Interviewer: The target is a bacterial metallophosphoesterase: MRIAAIGDLHYKEDSAGLADTILAGVEREADVLLLAGDLADKGRPEEMAVMLADLRKLSIPIVAVVGNHDHESDQHALLYAMMRDAGICVLDCETCEIDGVGFVGTKGFCGGFGARTIATFGERALKSFVGTSVAEAVRLEQAISAIRTERRVAILHYSPIRETLAGESVELYPFLGTSRLAEVLDKCGVNFIVHGHAHHGHPDGSTPGGIPVYNVSRFVLERETTRCYRVLEV

The starting minibinder is: RRRRRRESVDIYKHDDDDGTTTIKIFRFDYDDGTVTIYVIIRERDDDGNDDVVGVFVIVIDSNDNVVVIVRLR

Predicted complex (target, then binder):
């Protein structure tokens, strides 16, 4: 299966036709399109409507996660409904299967990496923040455990590793992802992982367990290649 | 081009003592005769806080079959 992956579309109300540029040729190159979050720039239904109108032209299946920008207006439940009504497979610690490939995805969350991970102690706000990160990883593990296919692909918005953040300010790393996501994915096993969010990051890396990780933010791909999406095989 | 989109937006506003209701209607027409319409209803209080109260999706296919999907808050 050929998979095109792209994140950080950042659709606005005036973005009609953006897909003609950033997804040019995608139907010739891929059997499935993955969207790695930050679809609607302020998380507004008006922005989502424009994106869905653009994507309606595509005949290939679309699998998506939302990003933190899709939460900005606190209307993300409506955004999920709009995408599902348009036939997009939207994953919130959920799975779908297309032609023998299992897809698992979630927005993810942040909290930092390895020994620099923010610990659960102190003020209630910090415990709540860390609790959100831990709960996301637990939910992701539960979702992956339900996959029955040999071939498996993970879609995240937040980064599971540091390597794909190279180029971002180090002070931002705790807000760009968490190694908790990589720990789950290494334990459960997937063929590869795509993510976005880190617009100034690096396109490639690996989990400690050797799973390939791709930063598919369109801003990274525009800088590093001739296209805004990456084609992968599984 | 097998499929091409045209778009229009209409905006309705209604002010009363409880605030302002805004209805945006996004219409997308495709070369195959398909039409997709998003109706987005917002209510704004006097303090400037707004919230989406409903989204309606109307799809008219090339055979004039109509599907209406209603999402309310």
């Amino acid at each position: 299966m050929r998979i095109a992956a792209i994140g950080d579309l950042h659709y606005k109300e005036d973005s009609a036709g953006l897909a003609d540029t950033i997804l040019a040729g995608v139907e010739r190159e891929a059997d499935v399109l993955l969207l790695a979050g930050d679809l609607a720039d302020k998380g507004r239904p008006e922005e989502m409507a424009v994106m869905l109108a653009d994507l309606r032209k595509l005949s290939i299946p679309i699998v998506a996660v939302v990003g933190n920008h899709d939460h900005e207006s606190d209307q993300h439940a409506l955004l999920y409904a709009m995408m599902r009504d348009a036939g997009i497979c939207v994953l919130d610690c959920e799975t779908c299967e297309i032609d023998g490939v299992g897809f698992v995805g979630t927005k993810g969350f942040c909290g930092g990496f390895g020994a620099r991970t923010i610990a659960t102690f102190g003020e209630r706000a910090l415990k709540s923040f860390v609790g959100t990160s831990v709960a996301e990883a637990v939910r992701l593990e539960q979702a992956i455990s339900a996959i029955r296919t040999e071939r498996r692909v993970a879609i995240l918005h937040y980064s599971p590793i540091r390597e794909t953040l190279a180029g971002e300010s180090v002070e931002l790393y705790p807000f760009l992802g968490t190694s908790r996501l990589a720990e789950v994915l290494d334990k459960c096993g997937v063929n590869f992982i795509v993510h976005g969010h880190a617009h100034h990051g690096h396109p490639d890396g690996s989990t400690p367990g050797g799973i390939p990780v791709y930063n598919v933010s369109r801003f990274v791909l525009e800088r590093e290649t001739t296209r805004c999406y990456r084609v992968l095989e599984v | 081009r097998r499929r091409r989109r045209r778009e229009s937006v209409d905006i309705y506003k209604h002010d009363d003592d409880d605030g302002t209701t805004t209805i945006k209607i996004f219409r997308f027409d495709y070369d195959d005769g398909t039409v997709t319409i998003y109706v987005i209803i917002r209510e704004r209080d006097d303090d400037g806080n707004d919230d989406v109260v409903g989204v309606f999706v109307i799809v008219i296919d090339s055979n004039d079959n109509v599907v209406v999907i209603v999402r309310l808050r």

Designer: Every structure and every effect on binding here is computed, and none has been measured.

Interviewer: The first round changes the binder's Thr36 to Asp, on strand 3. Should I prioritize it when choosing which binders to make?

Designer: The starting design has no reliable placement on the target, so Thr36 has no partners I can name. I would deprioritize the mutation, since predicted binding falls. The variant can't be placed either, which leaves the cause open.

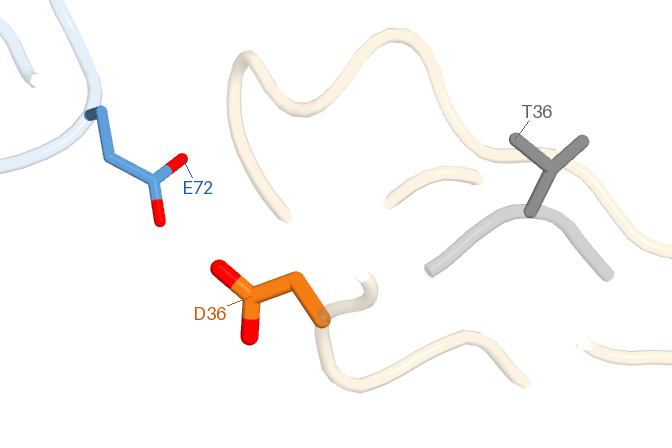
Binder Thr36 to Asp is shown near target Glu72, with the old binder overlaid on the new pose, the old side chain gray, the new one orange and the target residue blue. The close-ups each come from a single predicted structure, whose polar contacts are dashed; the description keeps to bonds found in a majority of the models.

Interviewer: Does Tyr30 to Glu, on the binder's strand 2, sacrifice binding strength?

Designer: What Tyr30 touches is uncertain, but yes, predicted strength drops. An aromatic ring gives way to a flexible acid, though without a dependable pose I can't tie the loss to a contact.

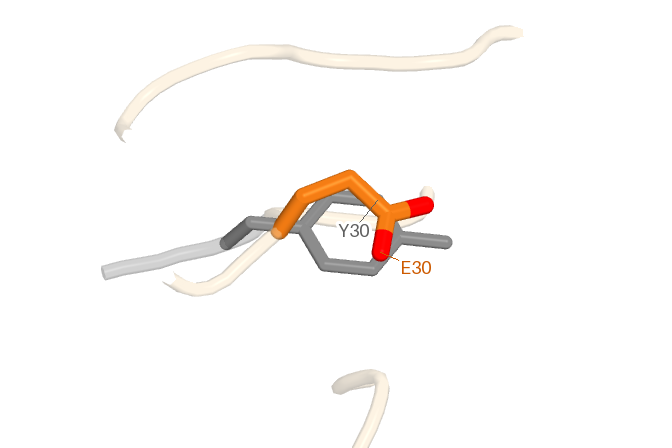
Binder Tyr30 to Glu is shown with the old binder overlaid on the new pose and no target residue near enough to draw.

Interviewer: How does Tyr38 to Leu, on strand 3, fare against the reference, our best design so far?

Designer: Tyr38's partners are also unresolved, and the variant is predicted to fare worse. Its placement stays uncertain. Leucine keeps the hydrophobic character, so perhaps the ring or the hydroxyl matters.

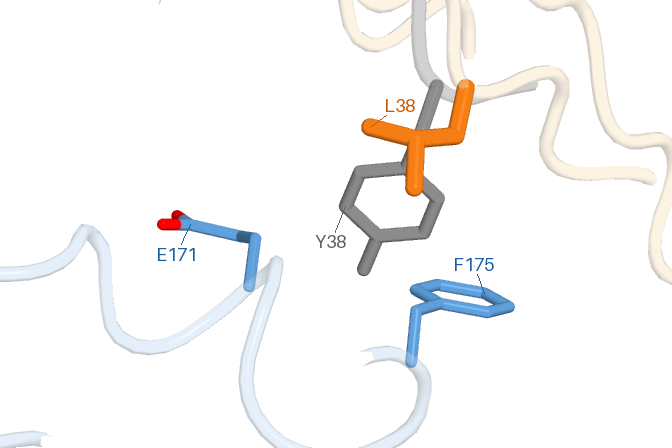
Binder Tyr38 to Leu is shown near target Glu171 and Phe175, with the old binder overlaid on the new pose.

Interviewer: Should I prioritize Arg42 to Asn, further along that strand?

Designer: I can't assign Arg42 any contacts at this stage. No, expected binding falls. Asparagine is shorter and uncharged, but there is no trustworthy complex to show which difference counts.

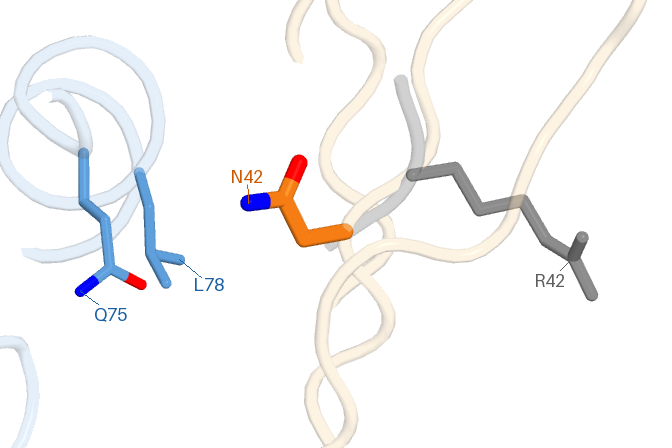
Binder Arg42 to Asn is shown near target Gln75 and Leu78, with the old binder overlaid on the new pose.

Interviewer: Back on strand 2, does Tyr30 to Arg cost any strength?

Designer: The tyrosine's contacts are still undefined. Yes, modelled binding weakens, and no clear pose emerges. Since both charges lose here, I suspect the missing tyrosine matters more than the sign of the charge.

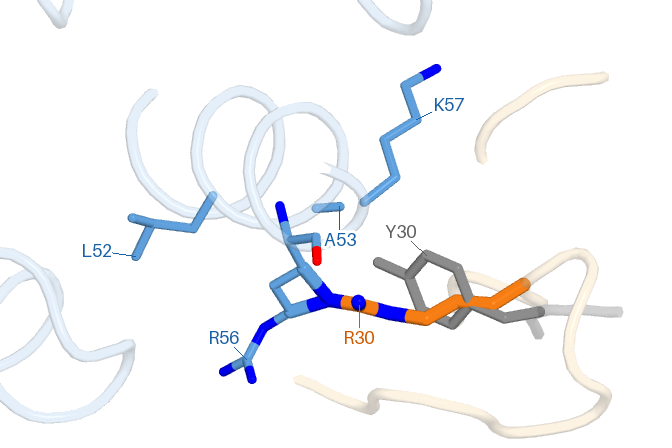
Binder Tyr30 to Arg is shown with target Leu52, Ala53, Arg56 and Lys57.

Interviewer: How does Ile40 to Glu, on strand 3, compare?

Designer: Ile40 likewise has no assignable partners. The variant fares worse in the prediction, so the starting design remains the reference. A branched hydrocarbon becomes a charged group that is costly to bury, but the pose is too uncertain to confirm that explanation.

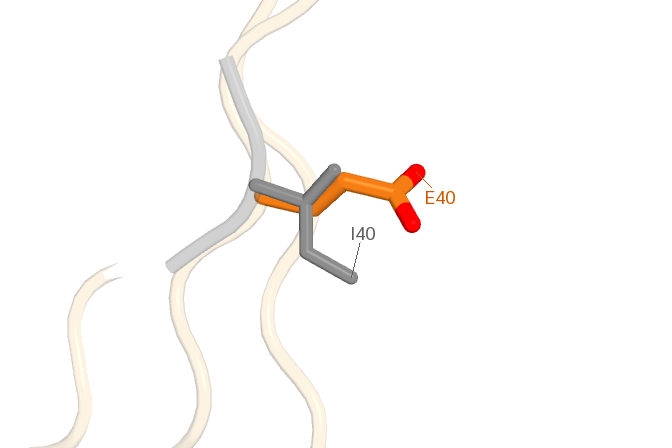
Binder Ile40 to Glu is shown with the old binder overlaid on the new pose and no target residue within drawing range.

Interviewer: Would you prioritize Arg4 to Phe, in the binder's N-terminal loop?

Designer: Arg4 has no settled position against the target. Yes, prioritize it: predicted binding rises, and this becomes the reference. The binder now takes a defined pose, with Phe4 resting against the target's Ala16 and Lys57. A ring probably suits the alanine methyl and the lysine's hydrocarbon stem, whereas arginine would bring like charges together.

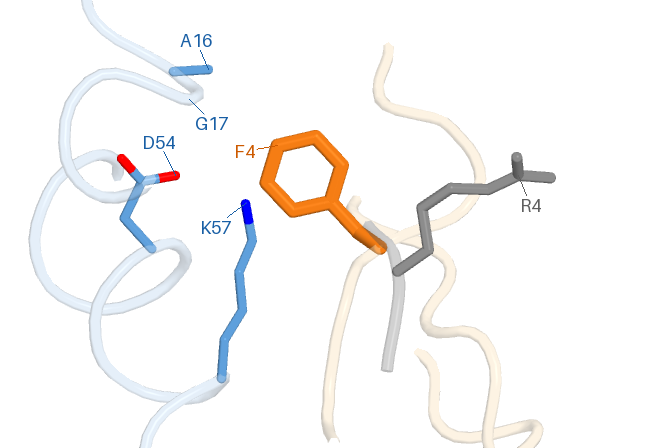
Binder Arg4 to Phe is shown with target Ala16, Gly17, Asp54 and Lys57.

Interviewer: On that background, does Tyr30 to Asp sacrifice strength?

Designer: In this reference, Tyr30 hydrogen-bonds to the backbone of the target's Ala53 and lies against Arg56 and Lys57 on the same helix. Yes, the predicted loss is large, and the pose becomes uncertain again. An acid might look attractive beside those basic residues, but aspartate probably lacks the reach and flat surface of tyrosine. Glutamate and arginine lack that ring too.

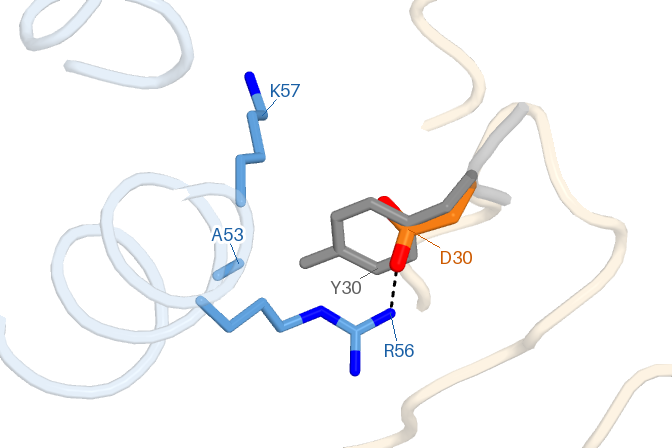
Binder Tyr30 to Asp is shown with target Ala53, Arg56 and Lys57.

Interviewer: How does Val59 to Thr, on strand 4, fare?

Designer: Val59 only grazes the target's Arg56. The variant is predicted to fare better and is carried forward. Thr59 makes the same faint contact, so the contacts don't explain the gain. A polar group of similar size may simply suit the edge of the interface.

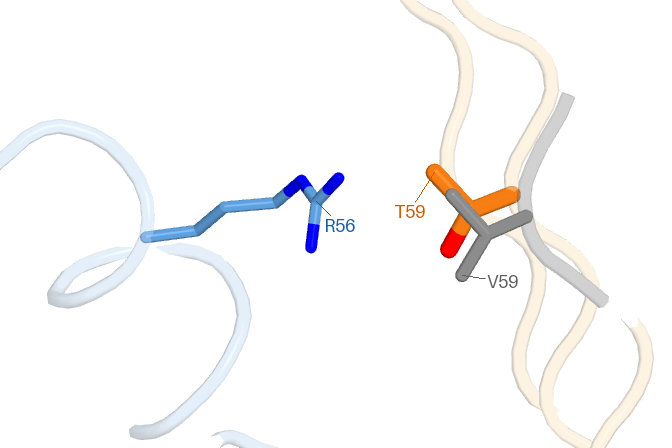
Binder Val59 to Thr is shown with target Arg56.

Interviewer: Does Arg1 to Ser, at the start of the binder's loop, deserve priority?

Designer: Arg1 forms a salt bridge with the target's Glu27. Yes, computed binding rises, and the mutation joins the reference. Ser1 hydrogen-bonds to Glu27 through its own backbone. Elsewhere, binder Phe26 picks up target Glu13, while binder Glu7 leaves target Ala16. A salt bridge at a flexible terminus is often worth little, and a small residue may let the main chain settle closer.

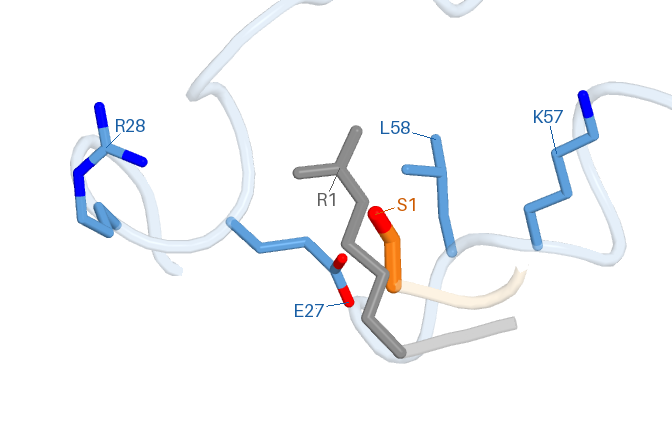
Binder Arg1 to Ser is shown with target Glu27, Arg28, Lys57 and Leu58.

Interviewer: Does Asp15 to Lys, on strand 1, give up any strength?

Designer: Asp15 has no consistent contact with the target. No, predicted strength improves, so we keep it. Lys15 has no steady partner either, but binder Tyr38 gains packing with target Leu52 and a hydrogen bond to Arg56, and binder Leu72 meets target Met82.

Binder Arg2 and Arg42 also stop crowding the target's like-charged Arg56 and Arg44, respectively, although binder Thr36 loses its hydrogen bond to Arg56. The benefit looks indirect, perhaps a small shift in how the sheet sits.

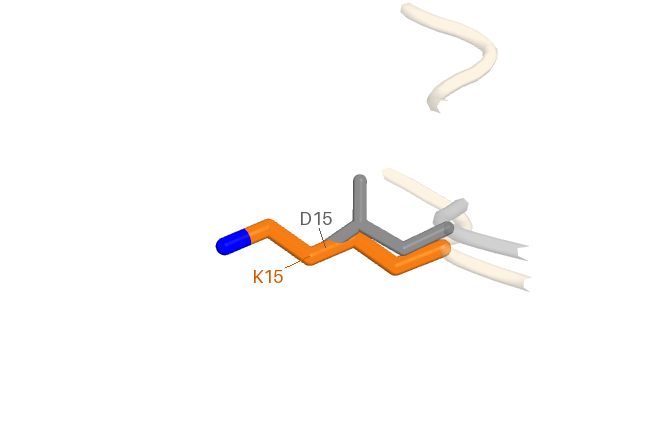
Binder Asp15 to Lys is shown with no target residue close enough to draw.

Interviewer: How does Phe26 to Asn, on strand 2, compare with that reference?

Designer: Phe26 lies against the target's Glu46 and Val50. The variant is expected to fare worse, so Phe26 stays. Asn26 merely brushes Val50. The binder's loop suffers too: Arg2 loses its hydrogen bonds to the target backbone at Arg56 and Lys57, and Phe4 loses target Ala53. A small amide probably can't cover this helix surface as the ring does.

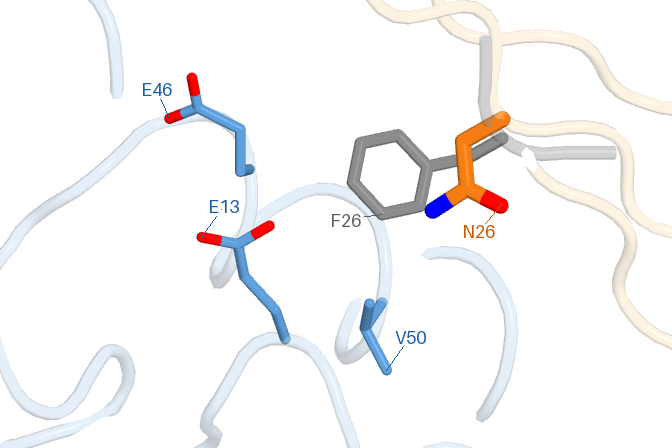
Binder Phe26 to Asn is shown with target Glu13, Glu46 and Val50.

Interviewer: Should I prioritize Thr36 to Lys?

Designer: Thr36 now rests against the target's Arg56. No, predicted binding falls sharply. Lys36 puts a positive charge beside that arginine, and binder Arg42 again approaches target Arg44. Binder Thr34 gains a hydrogen bond to Arg56, but Arg2 loses its bond to that residue's backbone, and Tyr30 and Tyr38 lose target Lys57 and Leu52, respectively.

Repulsion likely contributes. Yet aspartate also loses on the starting design, so a compact, neutral residue may be what fits.

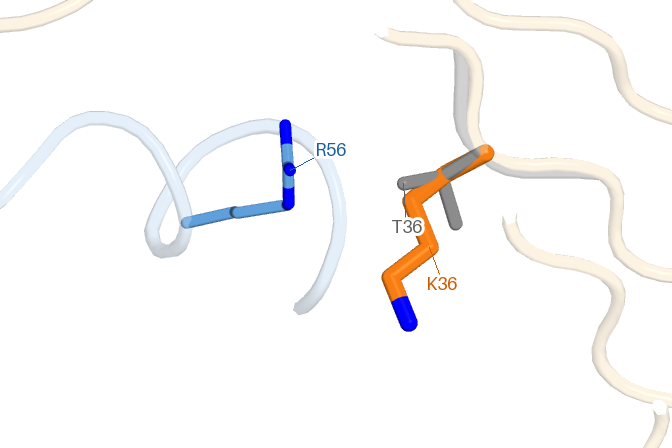
Binder Thr36 to Lys is shown with target Arg56.

Interviewer: Does Val57 to Lys, on the binder's strand 4, sacrifice strength?

Designer: Val57 lightly touches the target's Arg56 and Asp85. Yes, modelled strength drops, and the reference stands. The new lysine forms a salt bridge with Asp85, while Arg56 gains a salt bridge from binder Asp32 and hydrogen bonds from Thr34 and Thr36.

However, the binder's Tyr30, Thr36 and Tyr38 lose their packing against target Lys57, Arg56 and Leu52, respectively. Polar pairings compete with water, and these apparently don't repay the lost fit.

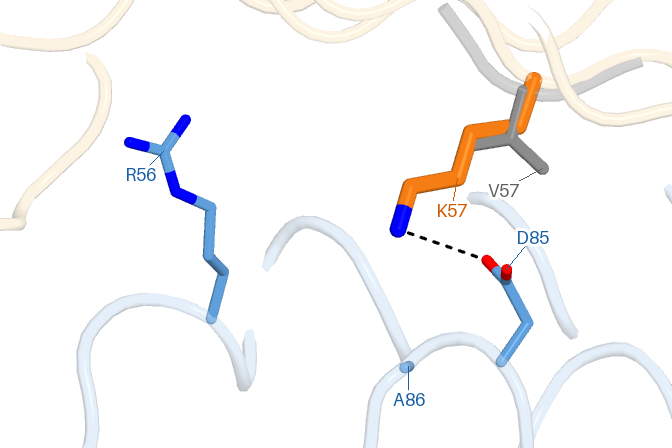
Binder Val57 to Lys is shown with target Arg56, Asp85 and Ala86.

Interviewer: How does Ile40 to Phe fare?

Designer: Ile40 sits against the target's Pro45 and Glu46, at the start of a helix. The variant is predicted to fare worse, so isoleucine stays. Phe40 keeps those partners and also reaches Ala49 and Met82. But binder Tyr38 loses target Leu52 and its hydrogen bond to Arg56, and binder Arg2 loses its backbone pairing with target Lys57. The ring may displace its neighbor Tyr38. With glutamate also losing, a medium-sized hydrophobic residue seems preferred.

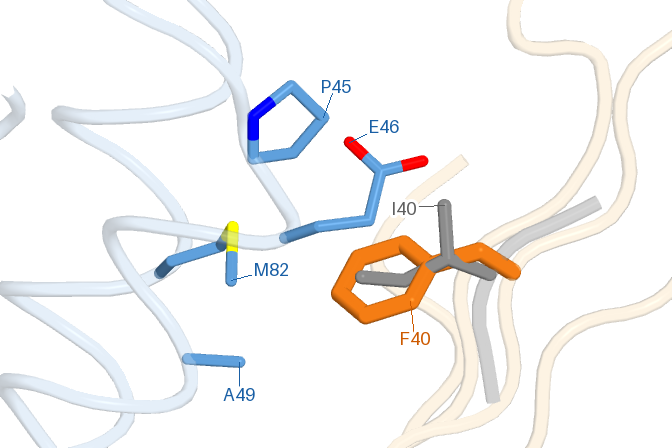
Binder Ile40 to Phe is shown with target Pro45, Glu46, Ala49 and Met82.

Interviewer: Should Phe4 to Asn be a priority?

Designer: Phe4 nestles among the target's Ala16, Ala53, Asp54 and Lys57. No, expected binding falls. Asn4 finds no lasting contact, and the binder's loop loses hydrogen bonds from Ser1 to target Glu27 and from Arg2 to the target backbone at Arg56 and Lys57. Phenylalanine outranks both arginine and asparagine, which suggests that the ring anchors the loop.

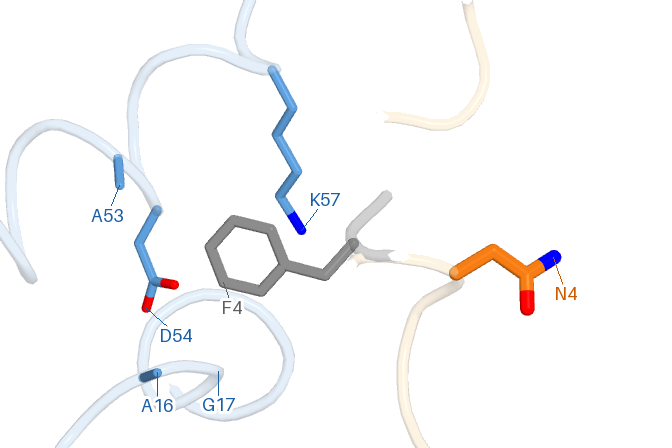
Binder Phe4 to Asn is shown with target Ala16, Gly17, Ala53, Asp54 and Lys57.

Interviewer: Which design comes out best overall?

Designer: The one combining Arg4 to Phe, Val59 to Thr, Arg1 to Ser and Asp15 to Lys. It is predicted to bind far better than the start, with a confidently modelled interface.

Its sequence is: SRRFRRESVDIYKHKDDDGTTTIKIFRFDYDDGTVTIYVIIRERDDDGNDDVVGVFVITIDSNDNVVVIVRLR

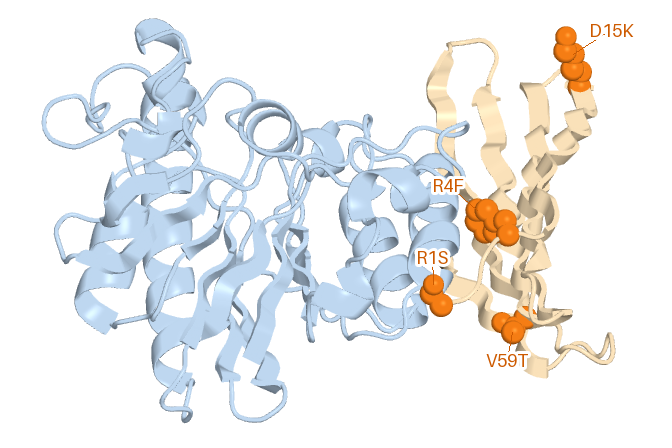
The whole final complex is shown with the target pale blue, the binder pale orange and the side chains that differ from the start as orange spheres.

Interviewer: What does this target want from a binder?

Designer: The predictions favor aromatic and hydrophobic side chains laid along the target's helix from Pro45 to Lys57. On the binder, that means rings at Phe4 and Phe26, rings that also hydrogen-bond at Tyr30 and Tyr38, a medium-sized hydrophobic Ile40, and a small, neutral Thr36. Binder Val52, Val55 and Leu72 extend the packing to the helix bearing target Leu78 and Met82, though no round tests them.

Around that core, the modelled binder pairs Lys24 and Arg42 with target Glu13 and Glu46, respectively, and holds its loop with hydrogen bonds from Ser1 and Arg2. Thr59 and Lys15 are favored for less clear reasons.

The predictions argue against swapping the rings for small polar or charged residues, putting a charge at binder position 36, or enlarging Ile40 to a ring. They also disfavor gaining a salt bridge at the cost of existing packing, as lysine does at binder position 57.